The target is a BON domain-containing protein from Cupriavidus: MMQTEIQASTWTSPDEEDELLRERIGTCIAEACGGDMPDGVAVHVVDRQVTITGRVEDSDLSRRIAQAAATPPGILGVTNLLVTRVPSQAQGS

The starting antibody Fv, numbered sequentially along each chain, is: VH: QVQLQESGPGLVKPSQTLSLTCSFSGFSLDDKDIRVGWIRQPSGKGLEWLAYIRYDDGKRYNPSLKSRLTISKDTSKNQVSLKITSVTAADTAVYFCARLKGGLADYWGQGTLVTVSS VL: DIQMTQSTSSLSASVGDRVTITCRASQRIYNVLAWYQQKPGKAVKLLIYYASNLQSGVPSRFSGSGSGTDYTLTISSLQQEDFATYFCQQVSRRPFTFGQGTKLEIK

Predicted starting complex, target first:
């Protein structure tokens, strides 16, 4: 027997909705970052509000992650709390 | 300036319905990332999250109390209300309203004491 | 529900001391944790959000750290105005549960 779309037919609790959205955001971030979620990056979803924490290499990667996290429909906001290991400006030589 | 103020009955008899109102200023509940919610603190005990409401009338309740709780809003008055039915002495607490952003209570009212007593 | 445990209910210290208050979650909460300060007759104040970020207007002697299930609030040099009750709260999953509080008493 094939069980294909049970959650689409009737009822999904608010916690299940948050978990499904978190998983989809993780997929979007992974796709934007070469196929894998960057180490040390965490995504959290509560009631369609997205929070991203962790450390990434630079501000360009941080921005790419936040933009990817906003991709799924129905997101009400993204709070980007990623900290960069290297500032967006080059260090002295 | 964000401010929240609770008002409530002070004293409620067992089995009655407790009604609370939160009046707020300095922000709008029309904002998608803002919720207004209720937290209580029974005497000598910790804090307990009760419920919140968002701009589109989406409501979330603490499951342990869900059957007794009703949250509502009046956007034209910048007010959020909470009702708790069938109260007992266990509902005696200080009740706080708070603004929630990203799940965090970044502004709280001063609280209002409600005592359930015969 | 995620249970938050503050193992110390009361703690005494002197002005100038370094104080650490701990909080443990019953499951991983992904640093989605806040610390609050409560004083009698005052509105509760958010101190730290997302485990380690200092809220605006909070003195820099306050800091937060931790990961997984174990989190701490540190006051690097205790001041007279810091006596209060401190609560952690996870906001990872509803219901958003609090620790039972740690009352900091100043000698």
């Amino acid at each position: 027997m094939m069980q294909t779309e049970i959650q689409a037919s009737t009822w999904t609790s608010p916690d299940e909705e948050d978990e499904l959205l978190r998983e989809r955001i993780g997929t979007c971030i992974a796709e934007a970052c070469g196929g894998d979620m960057p180490d040390g990056v965490a995504v959290h979803v509560v009631d369609r509000q997205v929070t991203i924490t962790g450390r990434v290499e630079d501000s360009d990667l941080s921005r790419r992650i936040a933009q990817a996290a906003a991709t799924p429909p129905g997101i009400l906001g993204v709070t980007n709390l990623l900290v960069t290991r290297v500032p967006s400006q080059a260090q002295g030589s | 300036q964000v401010q929240l103020q609770e008002s409530g009955p002070g004293l409620v008899k067992p089995s009655q319905t407790l009604s609370l109102t939160c009046s707020f200023s300095g922000f709008s509940l029309d904002d998608k990332d803002i919720r207004v919610g209720w937290i209580r603190q029974p005497s000598g005990k910790g804090l307990e999250w009760l419920a919140y409401i968002r701009y589109d009338d989406g409501k979330r309740y603490n499951p342990s109390l869900k059957s007794r709780l009703t949250i509502s809003k009046d956007t034209s008055k910048n007010q959020v209300s909470l009702k708790i039915t069938s109260v007992t002495a266990a509902d005696t607490a200080v009740y706080f309203c708070a603004r929630l952003k990203g799940g965090l209570a970044d502004y709280w009212g001063q609280g209002t004491l409600v005592t359930v007593s015969s | 529900d995620i249970q938050m445990t503050q193992s110390t209910s009361s703690l005494s210290a002197s002005v100038g001391d370094r104080v650490t208050i701990t909080c443990r979650a019953s499951q991983r909460i992904y640093n989605v944790l806040a610390w609050y300060q409560q004083k009698p007759g005052k509105a509760v104040k958010l101190l730290i959000y997302y485990a380690s970020n200092l809220q605006s207007g909070v003195p820099s002697r306050f800091s937060g750290s931790g990961s997984g299930t174990d989190y701490t609030l540190t006051i690097s040099s205790l001041q007279q105005e810091d006596f209060a009750t401190y609560f952690c709260q996870q906001v990872s999953r509803r219901p958003f549960t609090f620790g039972q509080g740690t009352k900091l008493e100043i000698k």

All structures and binding outcomes here are computed predictions, not measurements.

The first step is heavy Y55D + light Y30I. Heavy Y55 rests against target L76, while light Y30 grazes target T53. In this binder, the pair leaves predicted binding about the same, so the start remains the baseline. The aspartate loses L76 and the isoleucine brushes target A42, suggesting that neither tyrosine is essential.

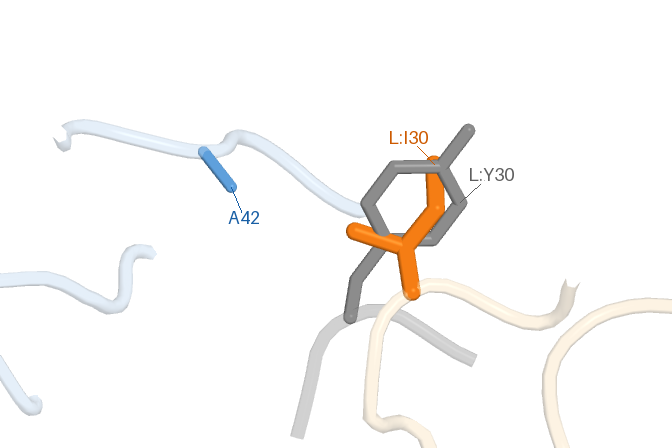
Light Y30I beside target A42, with the old side chain gray, the new one orange and target residues blue. These views use one predicted model apiece and draw its polar contacts as dashes; the text goes by what most predictions agree on, which may be fewer bonds.

Heavy R54Y + light V32Q replaces an arginine that pairs with target D47, close to target R48, and a valine lying against target H44. Of the two designs, the baseline is the better predicted binder. The variant cannot be placed reliably, so the lost salt bridge is only a possible cause.

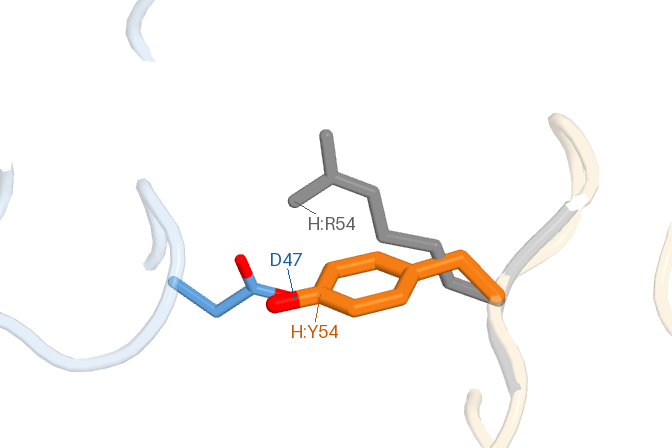
Heavy R54Y near target D47, overlaid on the baseline pose.

Heavy G103P + light S92Y changes a glycine without steady contact and a serine whose backbone hydrogen-bonds to target H44. Modelled with the target, the variant is seemingly a stronger binder and becomes the baseline. Both new residues brush target V46, the tyrosine also grazes H44, and light Y50 gains a hydrogen bond to H44. Proline may stiffen CDR-H3, though either substitution could be responsible.

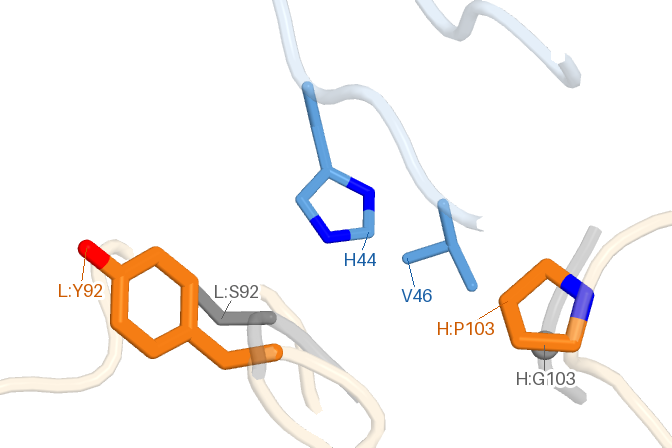
Heavy G103P + light S92Y beside target H44 and V46.

Heavy R60V + light R94N replaces two arginines, the heavy one paired with target D47, the light one with target D15 and D18 and bonded to the P14 backbone. The substitutions sharply reduce predicted binding. No dependable pose emerges, plausibly because these acidic residues lose two positive partners at once.

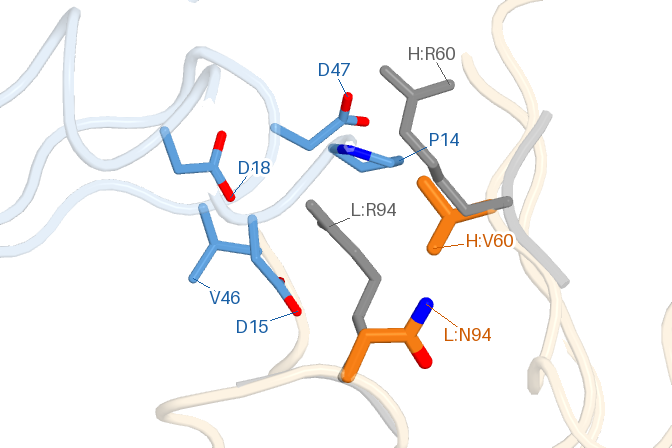
Heavy R60V + light R94N near target D15, D18 and D47, overlaid on the baseline pose.

Heavy Y55V + heavy R60K alters the ring on target L76 and an arginine paired with target D47. Between baseline and variant, the prediction favors the baseline. Lysine keeps the salt bridge, but valine loses L76. Since that contact was dispensable in the first step, the lysine is the likelier cost.

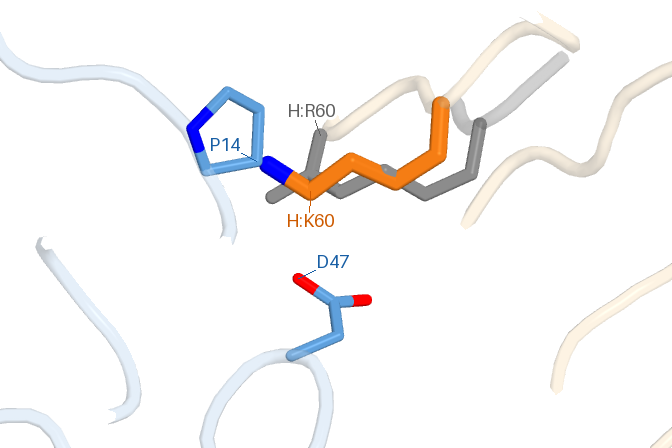
Heavy R60K beside target P14 and D47.

In heavy D33T + light Y50G, the original aspartate only skims target Q49, L76 and G77. The tyrosine hydrogen-bonds to target H44 and T51 and covers T53 and L81. As modelled, the variant appears a far weaker binder. Its placement is uncertain, but stripping a broad aromatic contact from the target's strands probably explains much of the loss.

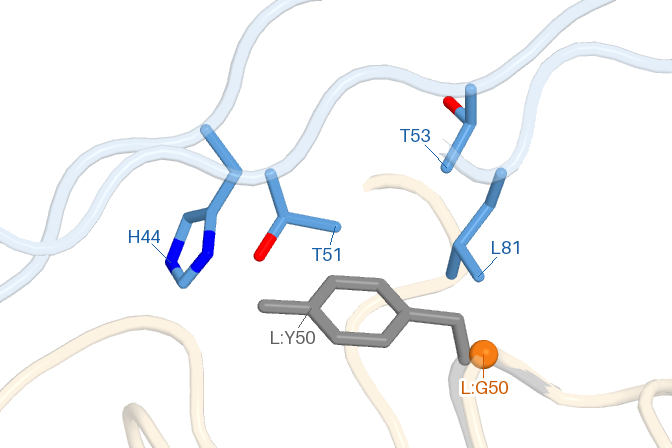
Light Y50G near target H44, T51, T53 and L81, overlaid on the baseline pose.

Heavy R35S + heavy Y52W changes two hydrogen-bond partners of target D47; the arginine also pairs with its charge and touches target Q49. Together they reduce predicted binding. Serine makes no steady contact, tryptophan keeps the bond without the packing, and light Y50 loses its bond to target H44. The larger ring may fit poorly, or serine may be too small.

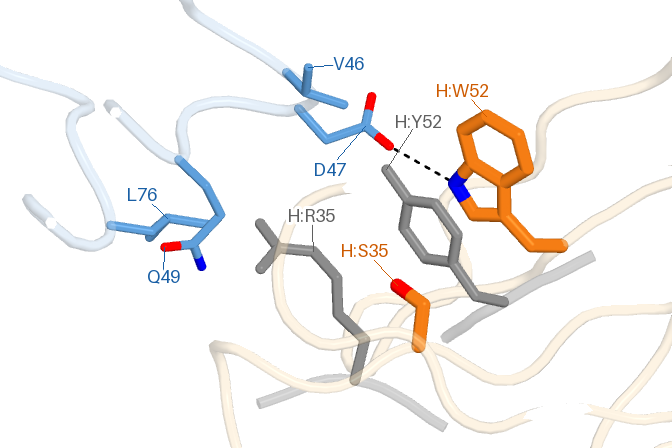
Heavy R35S + heavy Y52W beside target D47 and Q49.

Light V32T + light V91T replaces two valines at target H44, the first packed against it and the second bonded through its backbone. The baseline is expected to be the better binder of the two. Both contacts persist, although light R94 loses its bond to the target P14 backbone. The local contacts do not explain the decline.

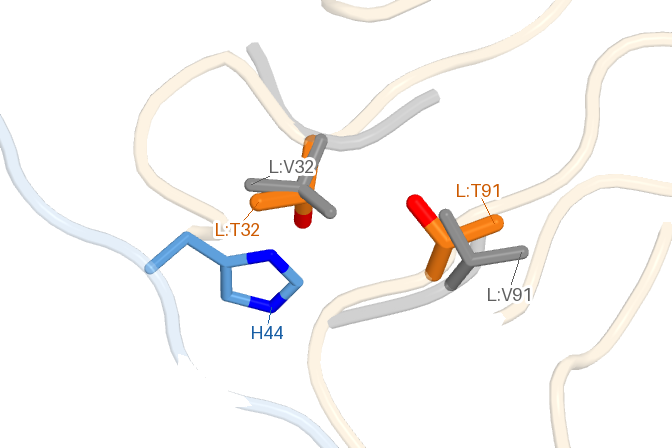
Light V32T + light V91T around target H44.

In heavy R54L + heavy Y55F, both original residues touch target L76, and the arginine pairs with target D47 while lying near R48. The modelled complex suggests a stronger binder, which becomes the baseline. Leucine sits against D47 and phenylalanine retains L76. New salt bridges join heavy D56 to target R48 and light R94 to D47, though a few other contacts lapse. Relieving the repulsion with R48 may help, but neither substitution is tested alone.

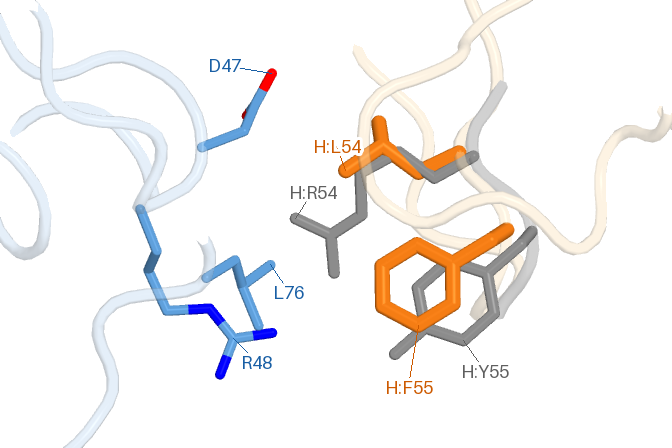
Heavy R54L + heavy Y55F near target D47, R48 and L76, with the previous binder overlaid on the new pose.

Heavy L54V + heavy R60S shortens a leucine against target D47 and an arginine that pairs with D47 and leans on target P14. In this binder, the pair lowers predicted binding. Valine scarcely reaches D47 and serine has no stable contact, so lost reach and lost charge may both count.

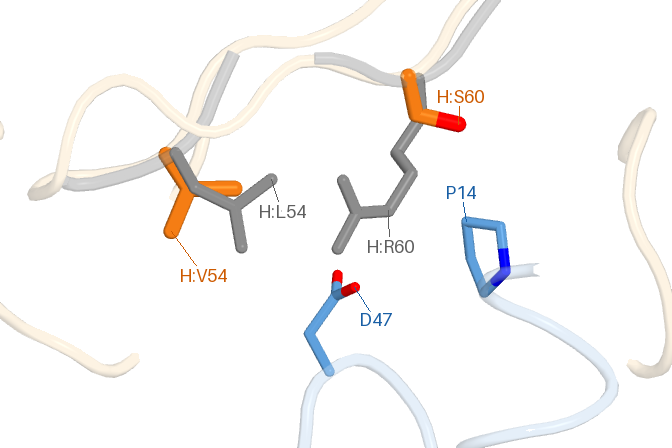
Heavy L54V + heavy R60S beside target P14 and D47.

Heavy R35Q + heavy L54Y replaces an arginine that engages target D47 and the V46 backbone, along with the leucine on D47. Of the two designs, the baseline is predicted to bind far better. The variant has no trustworthy pose, as happened with the earlier tyrosine at heavy 54, hinting that this ring crowds the site.

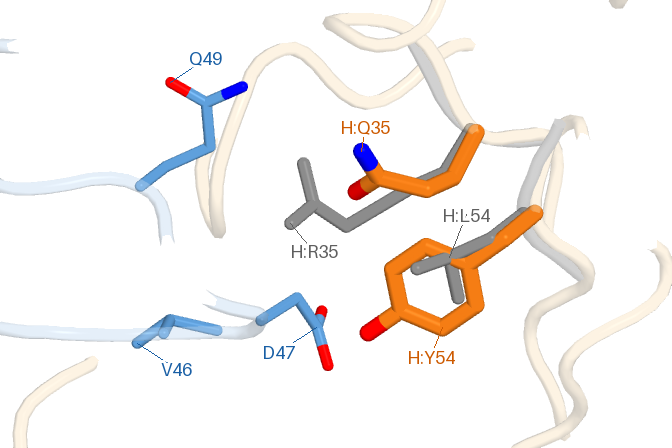
Heavy R35Q + heavy L54Y near target V46, D47 and Q49, overlaid on the baseline pose.

Heavy R60K + light Y92F changes the arginine at target P14 and D47 and a tyrosine whose backbone now bonds to target H44. In the model, the variant looks like a weaker binder. The pose shifts, bringing heavy P63 onto target W11. Lysine keeps D47 but loses P14, and phenylalanine only grazes H44. Charge alone may not replace arginine's broad, flat guanidinium group.

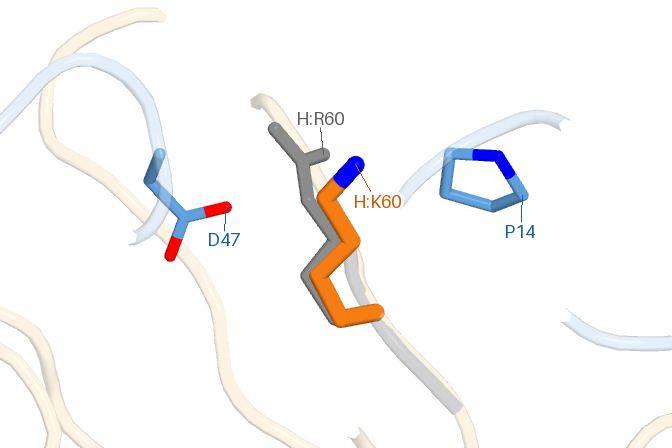
Heavy R60K near target P14 and D47, with the baseline overlaid on the variant's pose.

Heavy D33I + light Y92F replaces the aspartate skimming target Q49 and the same tyrosine at target H44. The pair hardly alters predicted binding and is not carried forward. Isoleucine packs against Q49, while heavy K32 loses its backbone bond there. Phenylalanine keeps the backbone bond to H44, which points to lysine as the previous step's liability.

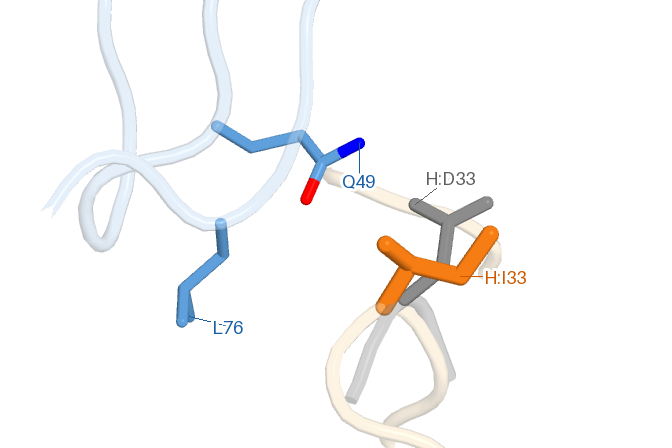
Heavy D33I beside target Q49 and L76.

Heavy R60K + light R94N again changes the arginine at target P14 and D47, together with the one bridging target D15, D18 and D47. The better computed binder is the baseline. Lysine pairs with D15 and D47, but asparagine merely brushes D15, and the lysine apparently cannot stand in for both arginines.

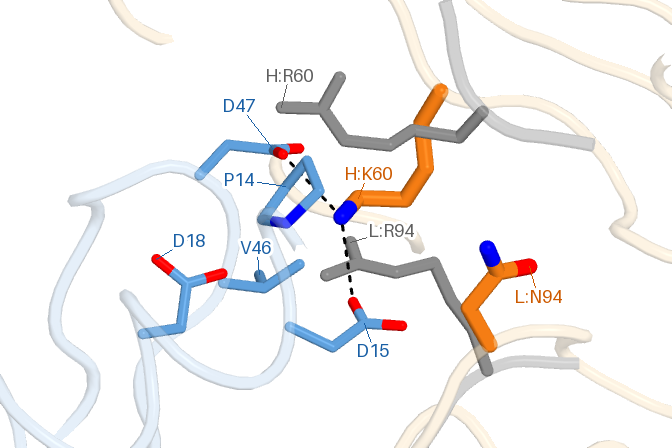
Heavy R60K + light R94N beside target P14, D15, D18 and D47.

Heavy D33K + heavy R35Q changes the aspartate near target Q49 and the arginine engaging target V46 and D47. Modelled in complex, the variant seems a stronger binder and becomes the baseline. The backbone bond to Q49 passes from heavy K32 to heavy K33, glutamine lightly touches Q49, and light R94 settles against target P14. The lysine forms no salt bridge, so the benefit may come from overall charge or loop seating; the two substitutions cannot be separated.

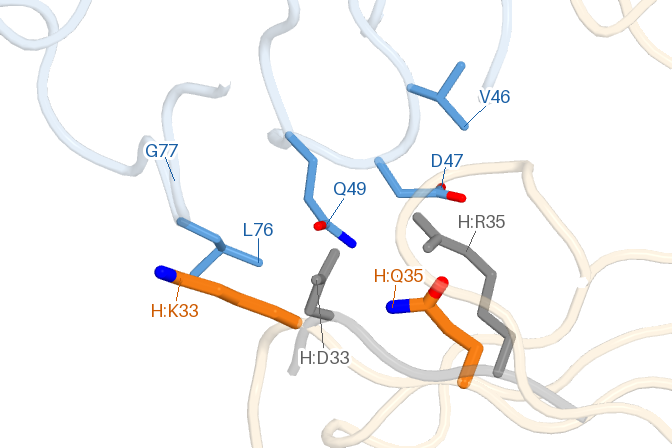
Heavy D33K + heavy R35Q beside target V46, D47 and Q49.

The best design carries heavy D33K + R35Q + R54L + Y55F + G103P and light S92Y. It has a confidently modelled interface and is predicted to bind far better than the start.

Its sequence is: VH: QVQLQESGPGLVKPSQTLSLTCSFSGFSLDDKKIQVGWIRQPSGKGLEWLAYILFDDGKRYNPSLKSRLTISKDTSKNQVSLKITSVTAADTAVYFCARLKGPLADYWGQGTLVTVSS VL: DIQMTQSTSSLSASVGDRVTITCRASQRIYNVLAWYQQKPGKAVKLLIYYASNLQSGVPSRFSGSGSGTDYTLTISSLQQEDFATYFCQQVYRRPFTFGQGTKLEIK

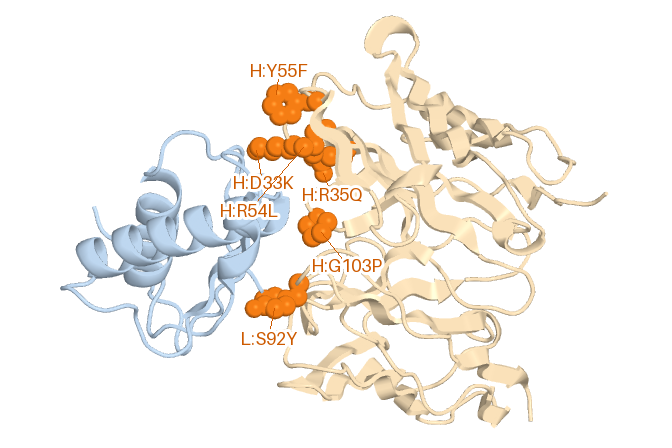
The whole final complex, with the target pale blue, the binder pale orange and side chains differing from the start as orange spheres.

The predictions favor arginines at heavy 60 and light 94, facing the acidic patch of target D15, D18 and D47. On the target's strands, they favor tyrosine at light 50 across H44, T51, T53 and L81, with valines at light 32 and 91 beside H44. Nonpolar heavy P103 and light F96 cover target V46. Around target D47 and R48, the preferred arrangement is a hydrogen-bonding tyrosine at heavy 52, leucine at heavy 54 and aspartate at heavy 56. Not every salt bridge to D47 is needed, since the best design drops those from heavy 35 and 54.

Because every substitution is tested in a pair, the cautions are inferences. The predictions disfavor replacing heavy R60, even with lysine, or neutralizing light R94. They also weigh against removing the light Y50 ring, placing tyrosine at heavy 54, and making both light-chain valines at target H44 polar.